The target was a cold-shock DNA-binding domain protein from Alphaproteobacteria. Its binding site lay across a β-sheet, where exposed aromatic side chains were bordered by charged and polar residues of the strands and loops.

Target sequence: MKLETNRMSQGTVKWFNTQKGYGFIDPDDSGNDVFVHITAVQNSGLNGLNEGQKVTYELEEQRNGKMAAVNLEVVE

The starting design was a helical minibinder of 75 residues: MSLRQLRNMVEWMIDFAEEQVEDEGADPEDEFRSARENIEEIRRREGGFSQRDVERFARFLERELRRFLRRLRRQ

In silico complex, binder last:
Amino acid sequence: MKLETNRMSQGTVKWFNTQKGYGFIDPDDSGNDVFVHITAVQNSGLNGLNEGQKVTYELEEQRNGKMAAVNLEVVE
Amino acid sequence: MSLRQLRNMVEWMIDFAEEQVEDEGADPEDEFRSARENIEEIRRREGGFSQRDVERFARFLERELRRFLRRLRRQ
């Protein structure tokens, strides 16, 4: 399996509010916390995210011009 | 967590709230109230900023809600 290092990011879920339908990921490299919407989580085959979960994700530019997490996988 | 990082989260929450109203027909007051509730929860979980900081961001949310409502009325 090839690793797409330039497109894959890794971070730790800072918090995710299932009721509100979004949360934030603390990236492993320094930077602003990354927004994640429940739709992207569900499209990744996940029911939600838990605080402290390590994930890989890709950044996708949103309509507001900011980057959000998509294509998430839980790493442990 | 820094105030700059909190500001970034709040701006995301505002953008999200506006999109929920525009795209899904959500109630603007409910969406902005939800954003305020998240700020209070973040303060409880993260620490590192004061009640004055929370009030500052609450006032910012209120100004943005009023600005957004004016924009909607013009449509």

Every structure and effect on binding reported here came from computation, not experiment. Each candidate was compared with its parent, the best design up to that point. All edits were to the binder, and target residues are identified as such.

## Candidate 1: Trp12 and Ser34

Changing Trp12 to Leu and Ser34 to Asp greatly reduced predicted binding. In the parent, Trp12 on helix 1 lay against target Phe24 and Phe35 and the stretch from Gln62 to Ala68, while Ser34 on helix 2 hydrogen-bonded to target Lys20. The candidate could not be placed reliably on the target. Leucine probably covered too little of the surface that the indole ring had occupied, although Asp34 may have contributed.

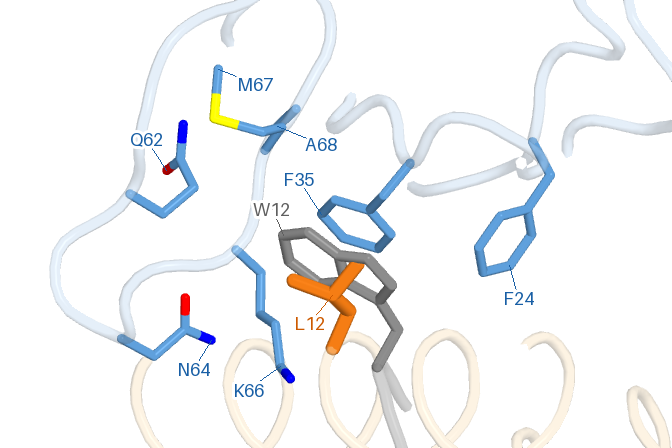
Trp12 to Leu is shown near target Phe24, Phe35 and Met67, with the old side chain gray, the new one orange and target residues blue. These views use one predicted model apiece and draw its polar contacts as dashes; the discussion ignores those that don't recur across predictions.

## Candidate 2: Glu11 and Arg73

With Glu11 to Gly and Arg73 to Ala, the modelled interaction got stronger, and this candidate became the parent. Position 11 on helix 1 only grazed target Lys66 before and after, and position 73 on helix 3 made no lasting contact. Elsewhere, binder Glu46 gained a salt bridge to target Lys14, while binder Glu19 stopped resting against target Arg63. The benefit was presumably indirect, since contacts at the edited positions did not explain it.

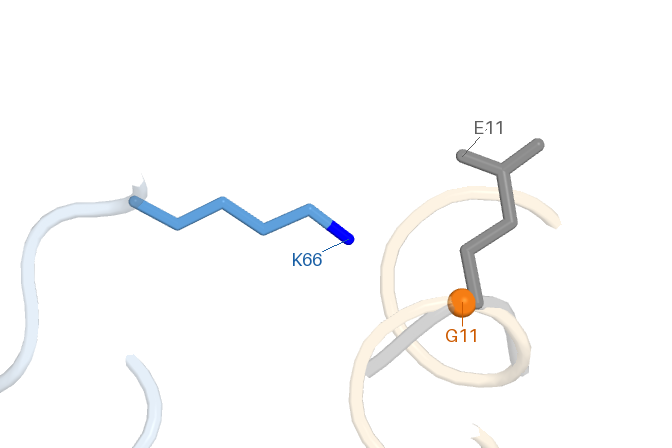
Glu11 to Gly is shown beside target Lys66.

## Candidate 3: Phe16

The single edit Phe16 to His left predicted binding essentially unchanged, and the parent was kept. From helix 1, phenylalanine had touched target Tyr22, Phe35 and His37, of which histidine retained only Tyr22. Binder Trp12 also lost touch with target Gln62. A smaller, more polar ring was evidently adequate here.

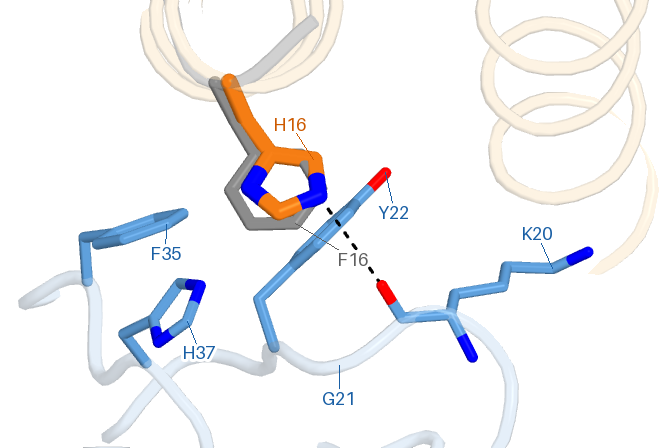
Phe16 to His is shown with target Tyr22, Phe35 and His37.

## Candidate 4: Phe16 and Arg45

A candidate combining Phe16 to Val with Arg45 to Asp underperformed the parent in silico. Valine still met target Tyr22 and Phe35 but not His37, and binder Trp12 lost contact with target Met67. On helix 2, Arg45 had formed a salt bridge with target Glu51, whereas the short, like-charged aspartate found no partner. The missing ring, the missing charge pair or both could have been responsible.

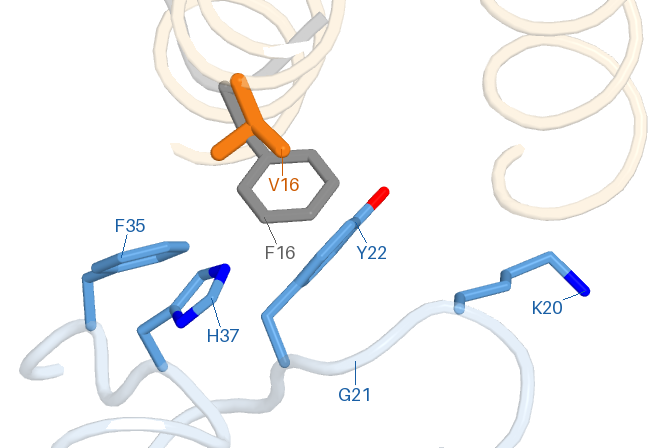
Phe16 to Val is shown with target Tyr22, Phe35 and His37.

## Candidate 5: Glu46

After the edit Glu46 to Lys, computed binding went down sharply. Glu46 on helix 2 had lain against target Lys14 and formed a salt bridge with it. With the charge reversed, no dependable binding arrangement emerged, probably because an attraction had become a repulsion between lysines.

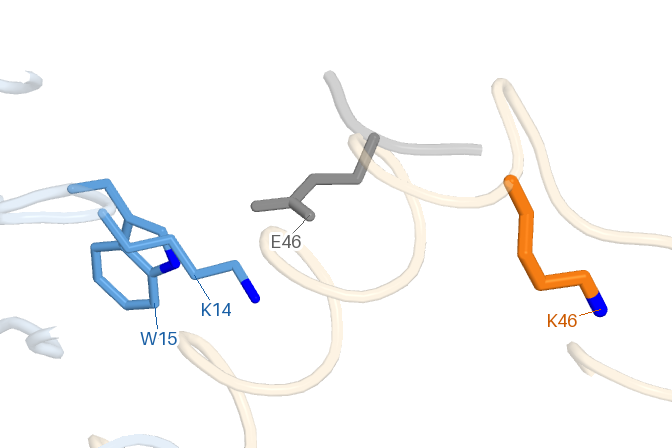
Glu46 to Lys is shown near target Lys14 and Trp15, with the candidate laid onto the parent's pose.

## Candidate 6: Gln5 and Phe16

Pairing Gln5 to Lys with Phe16 to His improved predicted binding, and both edits were carried forward. On helix 1, Gln5 had brushed target Asp33, while Lys5 lightly touched the target loop at Ser30, Gly31 and Asn32. His16 again kept only target Tyr22. Because the histidine edit alone had been neutral, the gain pointed to Lys5, at least alongside His16. A positive charge may have suited the neighborhood of target Asp33, although no salt bridge appeared.

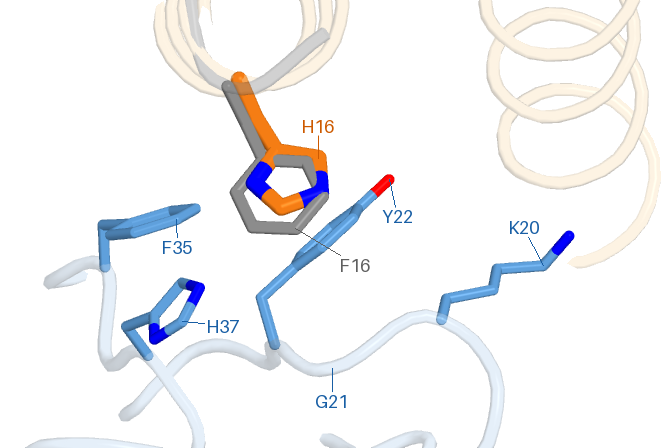
Phe16 to His is shown among target Lys20, Tyr22, Phe35 and His37.

## Candidate 7: Asn8 and Glu46

The edits Asn8 to Tyr and Glu46 to Ile made the modelled interaction much weaker. Tyr8 on helix 1 preserved the contact with target Asn32 and also reached target Lys66, but Ile46 could form no salt bridge and scarcely met target Lys14. Binder Met13, His16 and Glu19 gained contacts with target Phe24, Phe35 and Arg63, respectively, yet these did not compensate. Given candidate 5, the lost charge pair was a likely cause, though a cost from Tyr8 remained possible.

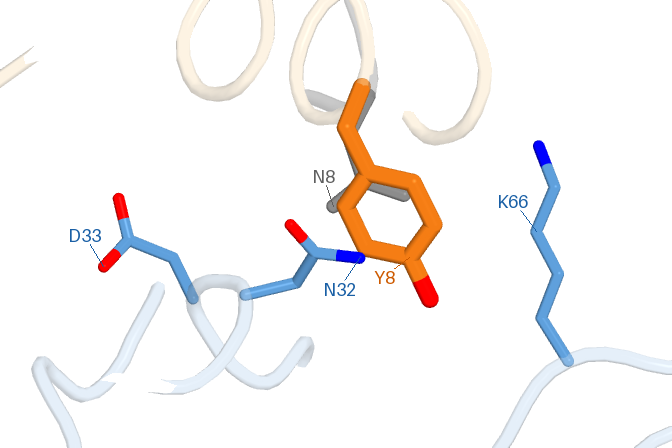
Asn8 to Tyr is shown with target Asn32, Asp33 and Lys66.

## Candidate 8: Asn38

With Asn38 to Ser, computed binding went up, giving a new parent. On helix 2, serine kept the hydrogen bond to target Tyr22 but gave up asparagine's packing against target Lys20. Binder Glu19 also gained a salt bridge to target Arg63. The smaller side chain may have let the helices settle more favorably while still offering the tyrosine a polar partner.

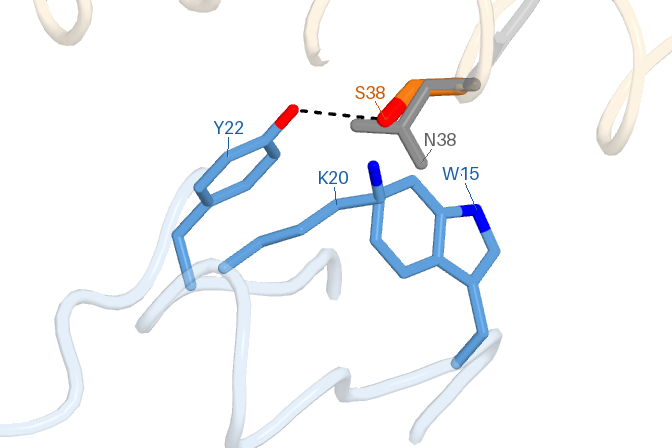
Asn38 to Ser is shown with target Trp15, Lys20 and Tyr22.

## Candidate 9: Asn8 and Ser34

Combining Asn8 to Tyr with Ser34 to Arg reduced predicted binding. Tyr8 still touched target Asn32. Ser34 had hydrogen-bonded to target Lys20, including through the backbone, whereas arginine only skimmed target Gln19 and Lys20. Binder Glu37 lost its salt bridge to that lysine, and binder Trp12 lost target Met67. A long, positive side chain plausibly disturbed the lysine's polar network, but the edits were not tested separately.

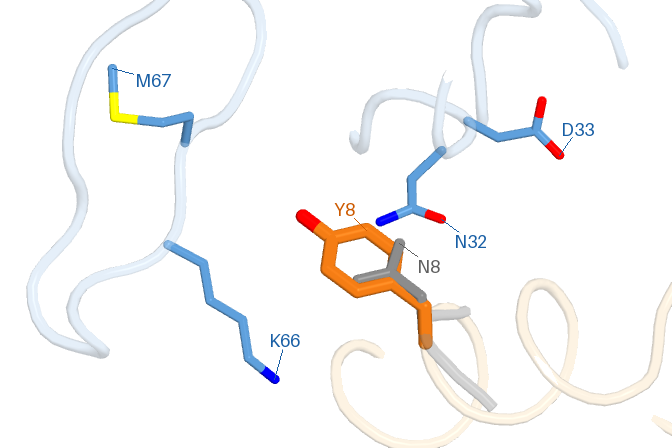
Asn8 to Tyr is shown near target Asn32, Asp33, Lys66 and Met67.

## Candidate 10: Trp12 and Ile42

The candidate carrying Trp12 to Tyr and Ile42 to Tyr underperformed by a wide margin in silico. Tyr12 retained target Phe24, Phe35 and Lys66 and hydrogen-bonded to the backbone of target Met67, but no longer reached target Gln62, Asn64 or Ala68. On helix 2, Tyr42 kept isoleucine's contact with target Trp15 and added target Lys14. Binder Asp15 lost its packing with target Asn64, and binder Glu19 its salt bridge. The narrower ring at position 12 was a plausible cause, as was extra bulk at 42.

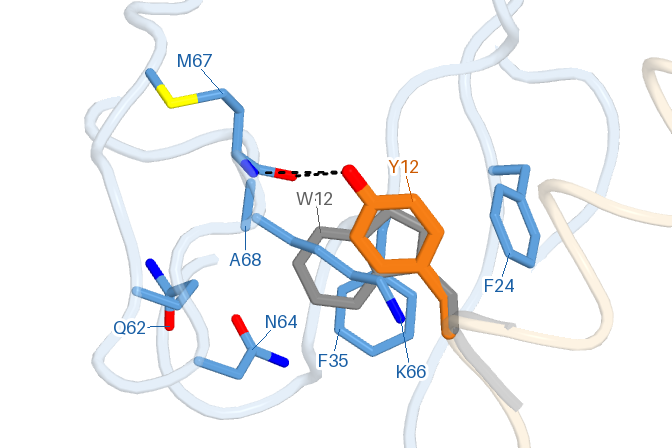
Trp12 to Tyr is shown with target Phe24, Phe35, Lys66 and Met67.

## Candidate 11: Met13 and Glu37

Following Met13 to Ile and Glu37 to Trp, the modelled interaction got weaker. Met13 on helix 1 had spanned target Trp15 and Tyr22, while the branched isoleucine met target Tyr22 and Phe24. On helix 2, Trp37 replaced a salt bridge to target Lys20 with a glancing contact. Binder His16 also lost a hydrogen bond that it made to that lysine's backbone in the parent. These polar losses may have outweighed new packing between binder Arg45 and target Trp15.

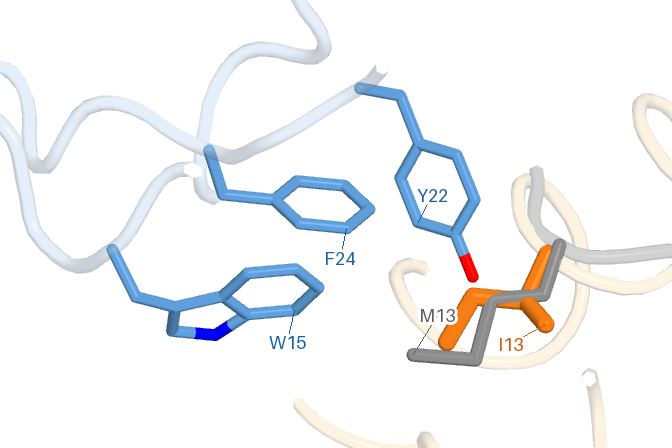
Met13 to Ile is shown with target Trp15, Tyr22 and Phe24.

## Candidate 12: Asp15

Changing Asp15 to Asn left computed binding about level, and the edit was not retained. On helix 1, asparagine stayed against target Asn64 but lost both the hydrogen bond to it and the salt bridge to target Lys66. Those bonds apparently added little, perhaps because water competed well for the same groups.

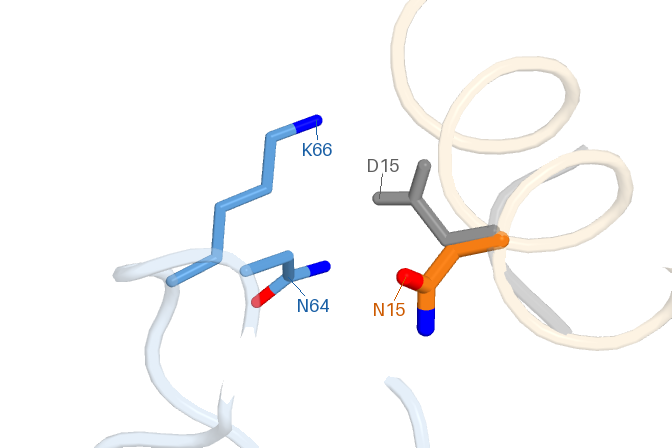
Asp15 to Asn is shown with target Asn64 and Lys66.

## Candidate 13: Trp12 and His16

With Trp12 to Asp and His16 to Tyr, predicted binding was severely reduced. Asp12 touched target Phe24 and formed a salt bridge with target Lys66, but the rest of tryptophan's packing vanished. Tyr16 preserved histidine's contacts with target Lys20, Tyr22 and Phe35 and added target His37. The likelier cause was therefore position 12, where a small charged group now faced an aromatic surface.

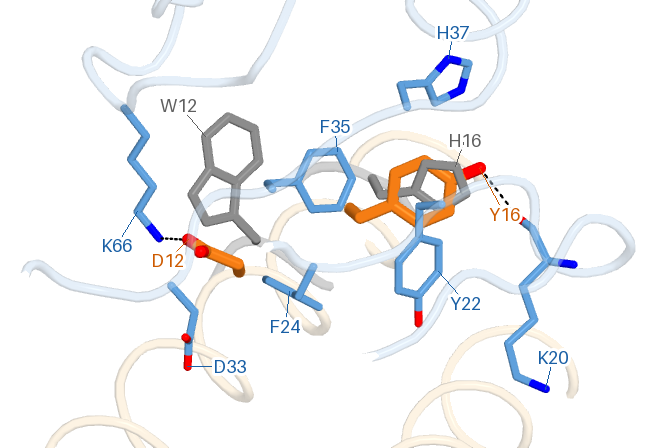
Trp12 to Asp and His16 to Tyr are shown with target Tyr22, Phe24, Phe35, His37 and Lys66.

## Candidate 14: Glu37

The edit Glu37 to Lys sent computed binding steeply down. The salt bridge to target Lys20 disappeared, and Lys37 made no stable contact. Binder Ser34 lost its backbone hydrogen bond with the same lysine, and binder Met13 moved from target Trp15 to target Phe24. New hydrogen bonds from binder Lys5 and Ser38 did not make up the difference. As at position 46, the result suggested that a target lysine was best met by an acid.

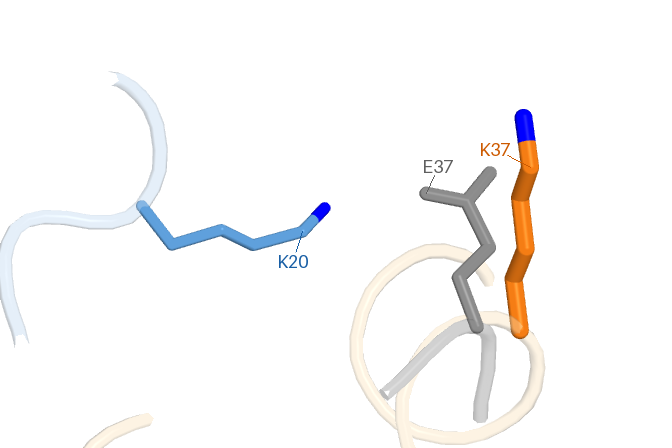
Glu37 to Lys is shown beside target Lys20.

## Candidate 15: Asn8 and Glu19

Shortening two helix 1 residues, Asn8 to Gly and Glu19 to Asp, weakened the modelled interaction. Glycine lost the contact with target Asn32, and aspartate kept the salt bridge to target Arg63 without lying against it. Reduced packing could have explained the decline, as could the lower helix propensity of the new residues.

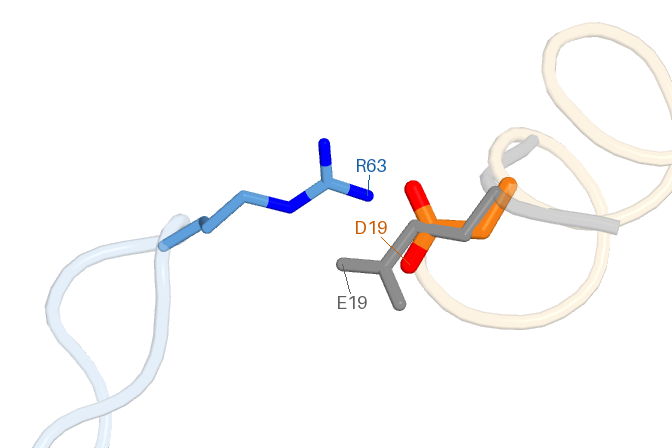
Glu19 to Asp is shown beside target Arg63.

## Candidate 16: Trp12 and His16

When Trp12 to Tyr was joined by His16 to Val, the candidate heavily underperformed in silico. Tyr12 made the same contacts as in candidate 10, and binder Asp15 again lost its packing with target Asn64. Val16 touched target Tyr22 and Phe35 but could not reproduce histidine's hydrogen bond to the backbone of target Lys20. Large losses in both Tyr12 candidates suggested that tyrosine was a poor substitute for tryptophan, although it was never tested alone.

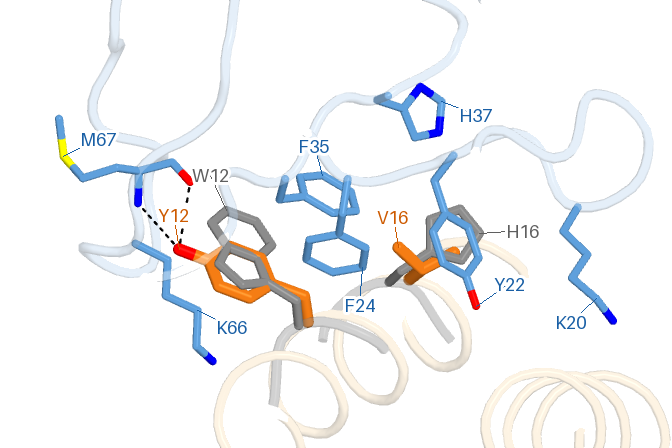
Trp12 to Tyr and His16 to Val are shown with target Lys20, Tyr22, Phe24, Phe35 and Met67.

## Candidate 17: Met1 and Lys5

The edits Met1 to Val and Lys5 to Ala left predicted binding greatly reduced. Met1, in the terminal loop, and Lys5 had made only light contacts. In the candidate the binder shifted, bringing Val1 and Ala5 onto target Phe24, with Ala5 also against target Asp33. Despite other new packing, binder Trp12 lost target Phe24 and Asn64, and binder Asn8 lost target Asn32. The new nonpolar residues may have competed with Trp12 for the aromatic patch.

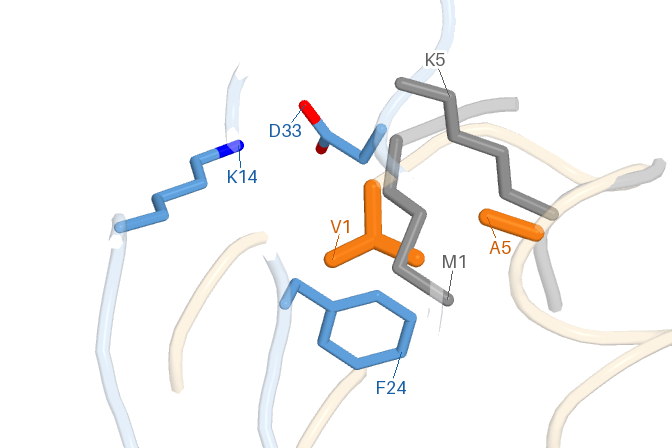
Lys5 to Ala and Met1 to Val are shown near target Lys14, Phe24 and Asp33, with the parent laid onto the new pose.

## The resulting design

Candidate 8 was the best overall and far outperformed the starting design in silico. It carried Gln5 to Lys, Glu11 to Gly, Phe16 to His, Asn38 to Ser and Arg73 to Ala, and its interface was predicted with confidence.

Final sequence: MSLRKLRNMVGWMIDHAEEQVEDEGADPEDEFRSARESIEEIRRREGGFSQRDVERFARFLERELRRFLRRLARQ

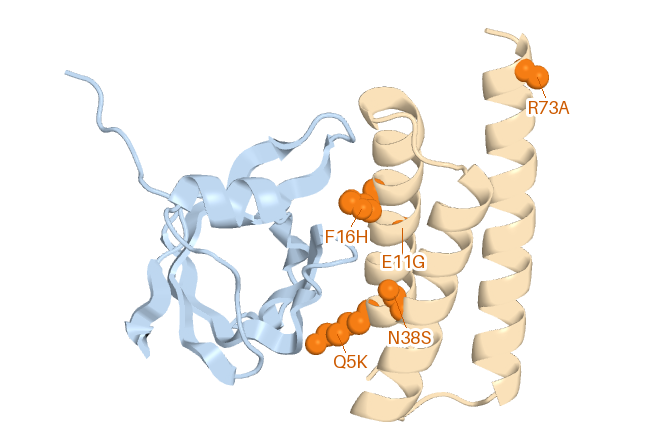
The final complex is shown with the target pale blue, the binder pale orange and side chains that differ from the start as orange spheres.

The predictions favored a large aromatic anchor at binder position 12, where tryptophan covered target Phe24, Phe35 and their neighbors. Every candidate that replaced it fared much worse, though each carried a second edit. Binder Met9, Met13 and Ile42 extended the nonpolar contact over target Phe24, Tyr22 and Trp15, and position 16 accepted either phenylalanine or histidine.

Around this core, the predictions favored glutamates at binder positions 37 and 46, facing target Lys20 and Lys14, along with small hydrogen-bonding residues at 34 and 38 and lysine at 5. Support for pairing binder Glu19 with target Arg63, and binder Arg45 with target Glu51, was less direct, and the charge on binder Asp15 was dispensable. The changes to avoid, by these calculations, were reversing the charge at 37 or 46 and, with less certainty, shrinking the anchor, crowding target Lys20 or placing small nonpolar residues at both 1 and 5.